# Reshaping a minibinder's interface with a tRNA methyltransferase

The starting design was a 93-residue minibinder set against tRNA1(Val) (adenine(37)-N6)-methyltransferase from a Bacteroidales bacterium.

Target sequence: MNSPITPSGEKRFRFKQFSLTDAGCAMKIGTDGVLLGSIAATYPADHILDVGTGCGLIALMIAQKSRGQITAIEVDPEAVAVARQNVQDSPWPEKIRVVHARFQDFVVSNDQRFDLVVCNPPFFLNSLLSPDAGRNIARHAESLPPDELLAGVKNKLSLNGNFLMVAPAEQEKYWLEAAQKEELFCRSLFRIFPKPGVKPKRVILGFSPLKGQMKSEKLIIETGHRHMFTEEYQSWTRDYYLHF

Starting design: GVNLSEEEILKVLKKFMRRLVKAQSDDKDEDEEPPVDVSKDGDILKFEAEVRYFHGFTSPLRAEFNLKTQELTVKLGFHRQSVKLKYIVKALQ

The binder's first helix lay against target F123, L125, L128 and L129. Its loop carrying F54 and H55 reached target F229, while strand 5 paired with the backbone of target A138. All structures and binding outcomes described here were computed, not measured. Each variant was built on and compared with the best design so far, called the reference.

## 1. L20→W and G77→Q

With L20→W and G77→Q on the binder, predicted binding stayed about level with the reference. In helix 1, tryptophan kept leucine's contacts with target L125 and L128 but lost F123. At loop position 77, glutamine rested on target M27 and hydrogen-bonded to E74 and the G52 backbone, where glycine had made little contact. These additions brought no net benefit, and neither replacement was kept.

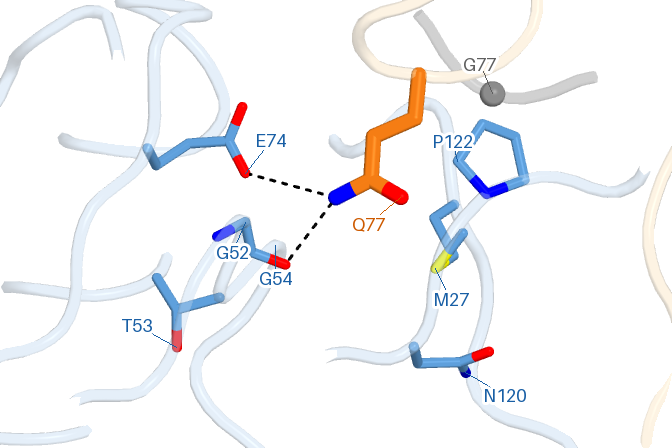
G77→Q near target M27, G52 and E74, with the old side chain in gray, the new in orange and target residues in blue. These views use one predicted model apiece and draw its polar contacts as dashes; only those that persist from model to model count as bonds in the text.

## 2. F54→Y, H55→F and H79→N

The F54→Y, H55→F and H79→N variant was predicted to reduce affinity. Binder Y54 gained a hydrogen bond to target E222 but lost its backbone bond to T31. Binder F55 stayed among aromatic neighbors but could not reproduce histidine's hydrogen bond to target Y233. In strand 5, binder N79 bonded to the backbone of target L144. No single replacement could be blamed, and the reference stood.

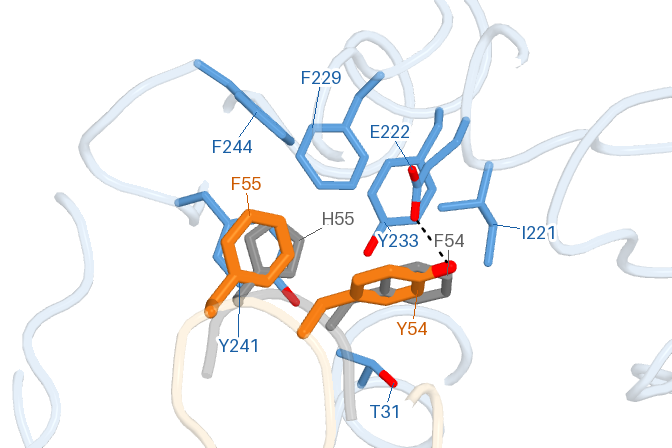
H55→F and F54→Y among target T31, E222, F229, Y233 and Y241.

## 3. A23→L and R80→I

After A23→L and R80→I, the binder's modelled hold was neither tighter nor looser. Leucine extended from helix 1 onto target F123 and L128, suitable nonpolar partners. In strand 5, isoleucine traded arginine's salt bridge with target E142 for packing and a backbone hydrogen bond with H140. A gain may have offset a loss, and the pair was not retained.

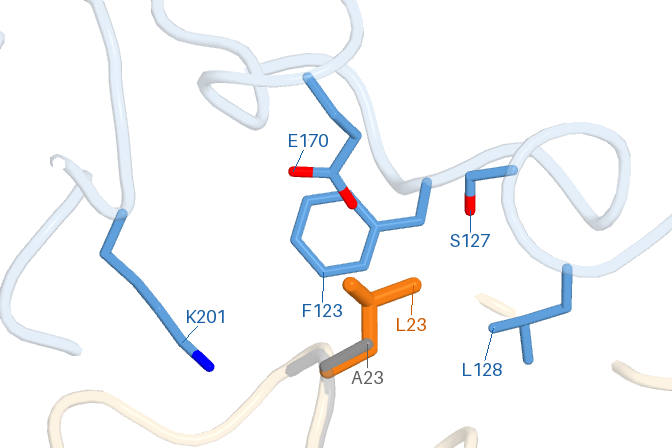
A23→L beside target F123, S127, L128 and E170.

## 4. S25→W, G77→F and S82→T

Together, S25→W, G77→F and S82→T were strongly unfavorable for predicted binding. The loop tryptophan added nothing to serine's backbone bond with target K201, while binder F77 settled against target M27. In strand 5, binder T82 kept the backbone pairing with target A138 but lost the hydrogen bond to H140. Binder R80 also lost its salt bridge. These modest changes did not readily explain so large a decline, and the variant was dropped.

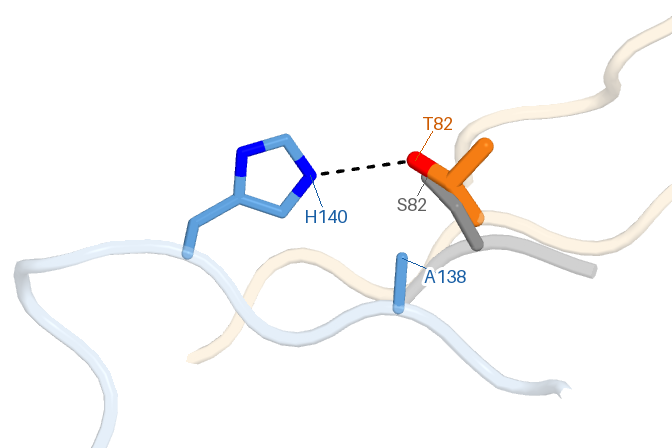
S82→T next to target A138 and H140.

## 5. D29→R and F57→A

For the D29→R and F57→A variant, computed affinity declined. In strand 3, binder F57 had contacted target F13, I29, G30, V34 and Y241, whereas alanine reached only F13. The new loop arginine brought its positive charge close to target R226. Either repulsion or packing lost without a polar bond in return could have contributed. The reference was unchanged.

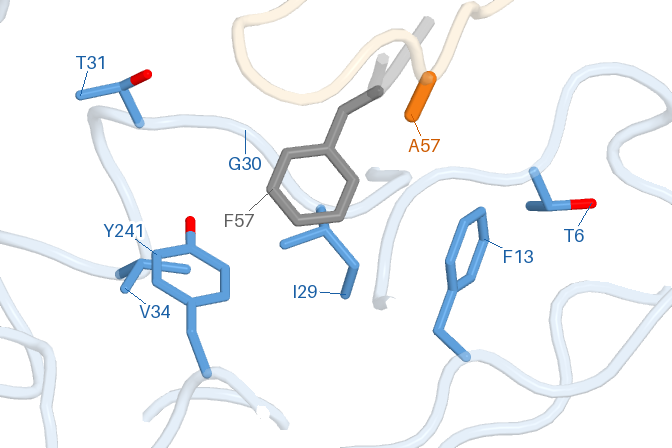
F57→A amid target F13, I29, G30, V34 and Y241.

## 6. G77→E

G77→E on the binder left predicted binding essentially flat. Glycine had only grazed target A26 and M27; glutamate leaned on M27 but formed no salt bridge. The loop evidently tolerated this side chain without profiting from it, and glycine stayed.

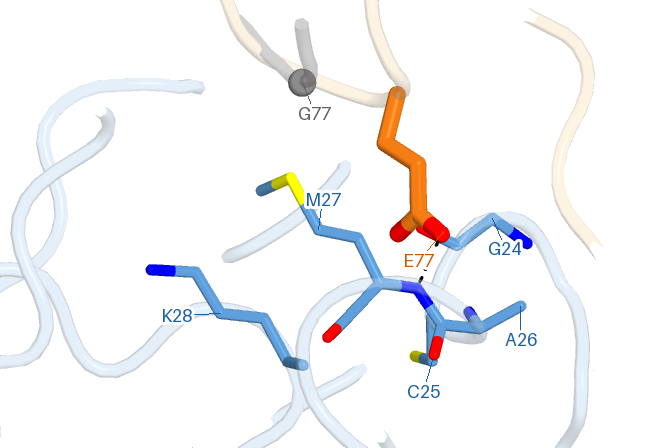
G77→E alongside target A26, M27 and K28.

## 7. Q24→L, F54→S and R80→Y

The Q24→L, F54→S and R80→Y variant was predicted to reduce affinity greatly. It could not be placed reliably on the target, so its contacts were unknown. In the reference, binder loop residue Q24 had touched target F123, binder F54 had nestled against target P194, I221 and F229, and binder R80 had paired with target E142. Disturbing these separate sites together plausibly removed too much support. The variant was discarded.

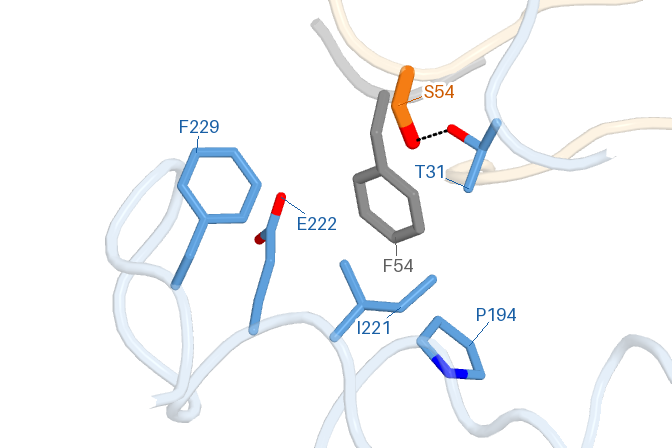
The site of F54→S, with target T31, P194, I221, E222 and F229.

## 8. F57→N

The single replacement F57→N tightened the binder's predicted hold. Asparagine left phenylalanine's largely hydrophobic patch, hydrogen-bonded to target K11 and lay against K28. Binder F54 moved away from target I221 and E222 onto F13, I29, G30 and Y241, much of the vacated surface. Binder Q24 also gained a bond to the backbone of target F123. The benefit probably came from this rearrangement, which added polar contacts while another ring covered the patch. This variant became the reference.

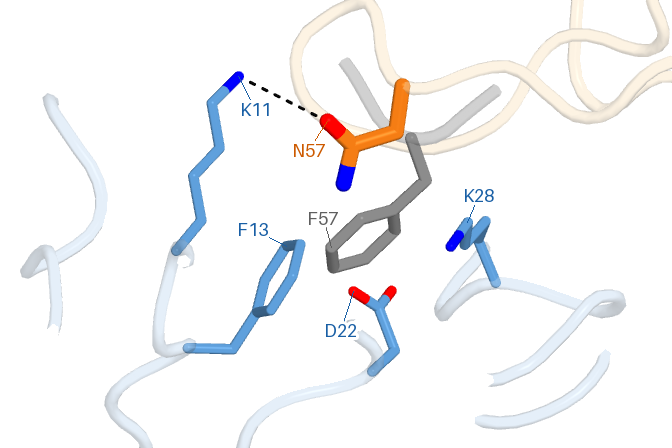
F57→N near target K11, F13, D22 and K28, with the old binder laid onto the new pose.

## 9. F54→W and K75→R

The pairing of F54→W and K75→R was unfavorable in the prediction. Tryptophan lost phenylalanine's packing and its backbone bond to target I29, merely brushing T31, E222 and F229. Binder position 75, in strand 4, made no lasting contact before or after. A poor fit of the larger ring was therefore the likelier cause, and neither replacement was kept.

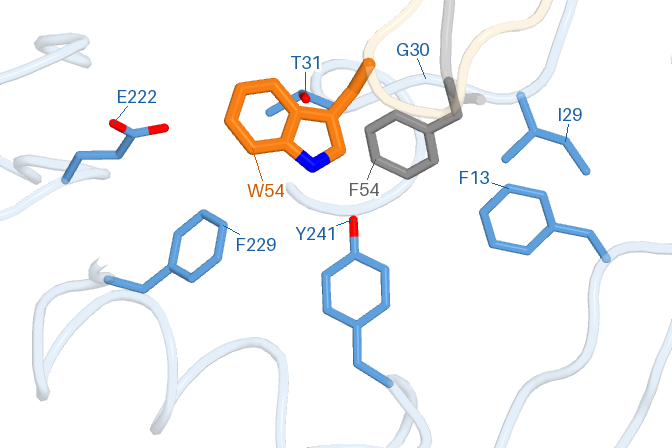
F54→W with target F13, I29, T31, F229 and Y241.

## 10. K75→L, L76→Y and F78→Y

With K75→L, L76→Y and F78→Y, expected affinity held roughly steady. Binder position 75 still had no stable partner, and its strand 4 neighbor at 76 exchanged target F123 for M27. In the following loop, binder Y78 retained target V75, D76 and P77 but lost E142. The added hydroxyls made no hydrogen bonds to the target, and the reference remained.

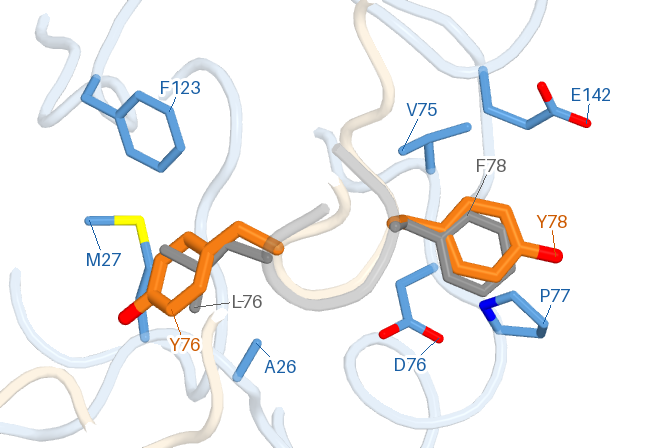
F78→Y and L76→Y near target M27, V75, D76, P77 and F123.

## 11. R19→D, A23→Q and Q81→H

R19→D, A23→Q and Q81→H brought predicted binding down from the reference. In helix 1, aspartate lost arginine's faint contact with target L128, while glutamine hydrogen-bonded to target N126 and E170. In strand 5, histidine bonded to the backbone of target F123 instead of L125 and lost I137. Binder F54 also parted from target F13. The new polar bonds apparently failed to cover the losses, and the variant was set aside.

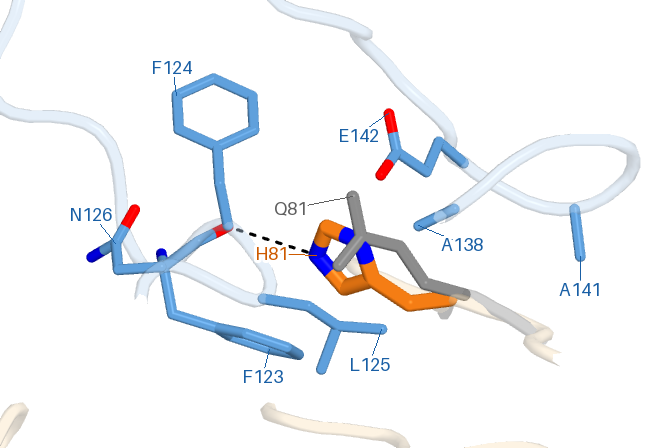
Q81→H beside target F123, F124 and L125.

## 12. F54→Y

On its own, F54→Y was computed to be an affinity-reducing replacement. Tyrosine left target F13, I29, G30 and Y241 to sit against T31, H227 and F229, with a hydrogen bond to H227. The hydroxyl probably favored this more polar site, which in this background did not repay the lost packing and backbone bond. Phenylalanine stayed.

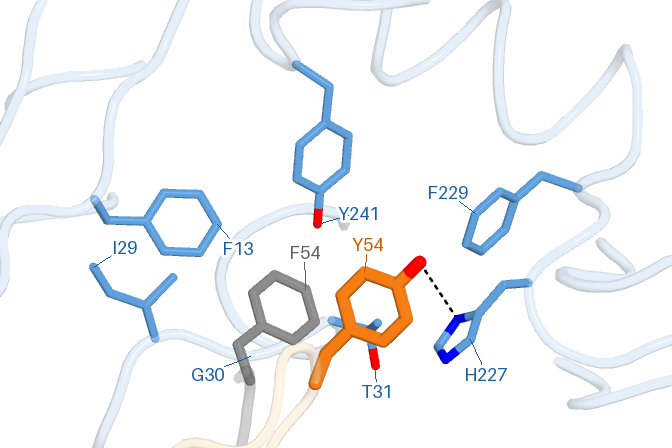
F54→Y with target F13, I29, T31, H227 and F229.

## 13. A23→L and F54→Y

Combining A23→L with F54→Y made the modelled hold tighter. Leucine preserved alanine's backbone bond to target R202 and added packing against F123, F124, S127, P168 and E170. Binder Y54 hydrogen-bonded to target E222 as well as H227, while binder L20 lost target L125 and L128.

Since tyrosine alone had been unfavorable, leucine made the difference, probably by filling space that alanine left open. Its neutral showing in variant 3, alongside R80→I and before F57→N, suggested that the benefit depended on context. Both replacements entered the reference.

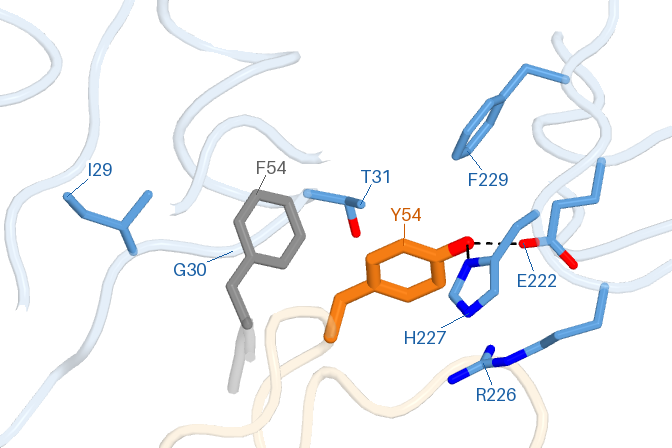
F54→Y among target T31, E222, R226, H227 and F229.

## 14. F16→Q and Q24→K

F16→Q with Q24→K was highly unfavorable for computed binding. Binder Q24 had hydrogen-bonded to the backbone of target F123 and F124; lysine lost those bonds and placed a positive charge near R202. In helix 1, glutamine only skimmed target L128, where phenylalanine had packed. The binder shifted, plausibly through both repulsion and lost anchoring, and the variant was rejected.

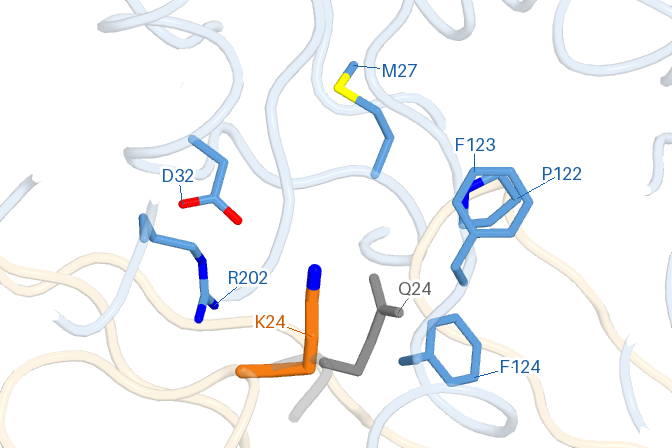
Q24→K near target P122, F123, F124 and R202.

## 15. L23→Q and L76→V

For the L23→Q and L76→V variant, predicted affinity fell. Glutamine kept the backbone bond to target R202 but none of leucine's packing, while valine contacted target A26 and F123 instead of F124. The binder shifted, and its Q24 lost hold of target F123. This fitted a need for nonpolar bulk at position 23, although valine could also have contributed. The reference stood.

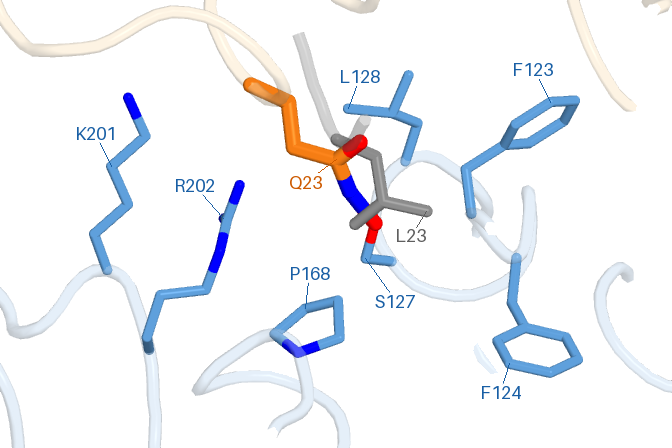
L23→Q beside target F123, F124, P168 and R202.

## 16. D26→E, H55→F and L76→F

With D26→E, H55→F and L76→F, predicted binding rose above the reference. The longer loop glutamate kept aspartate's hydrogen bonds to target T31 and the D32 backbone, and added packing on D32 despite their like charges. Binder F55 retained target F13, I29 and Y241 and exchanged I5 for P4 and G30, largely nonpolar surroundings different from those in variant 2. Binder F76 moved from target F124 to A26 and M27. Closer packing may have helped, but no replacement could be credited separately. All were carried forward.

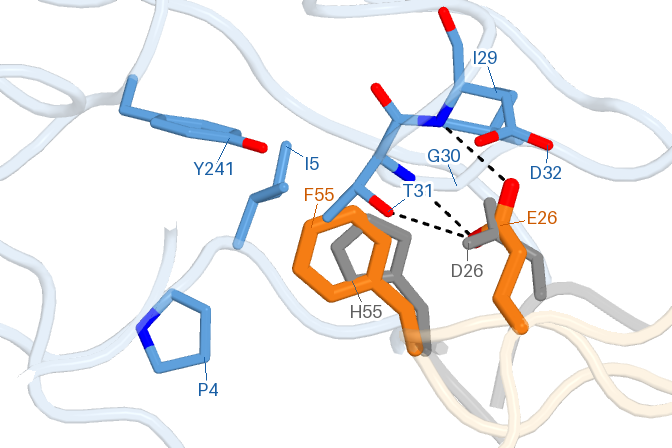
H55→F and D26→E with target P4, I29, G30, T31, D32 and Y241.

## The final design and what the target favors

Variant 16 was the best overall and was predicted to bind far better than the start. It carried A23→L, D26→E, F54→Y, H55→F, F57→N and L76→F.

Final design: GVNLSEEEILKVLKKFMRRLVKLQSEDKDEDEEPPVDVSKDGDILKFEAEVRYYFGNTSPLRAEFNLKTQELTVKFGFHRQSVKLKYIVKALQ

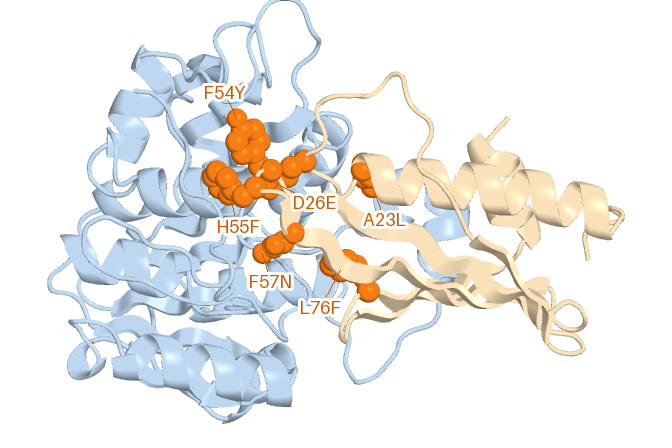
The final complex, with the target pale blue, the binder pale orange and side chains that differ from the start as orange spheres.

The predictions favored leucine at binder position 23, against target F123 and P168, followed by glutamine at 24 to bond with the target backbone. They favored a small amide at binder position 57, with a nearby phenylalanine, finally at 55, covering target F13, I29 and Y241. Tyrosine at binder position 54 was favored only alongside leucine at 23, and binder E26, F55 and F76 were supported as a group. Binder strand 5 kept its original polar residues, R80, Q81 and S82, which engaged target E142, H140 and nearby backbone.

The predictions argued against tryptophan at binder position 54. Combined replacements also cautioned against serine there, glutamine at 16 or 23, and positive charge near target R202 or R226. Added side chains at binder position 77 showed no benefit. Overall, the favored designs covered the target's hydrophobic patches while preserving hydrogen bonds to its loop backbones.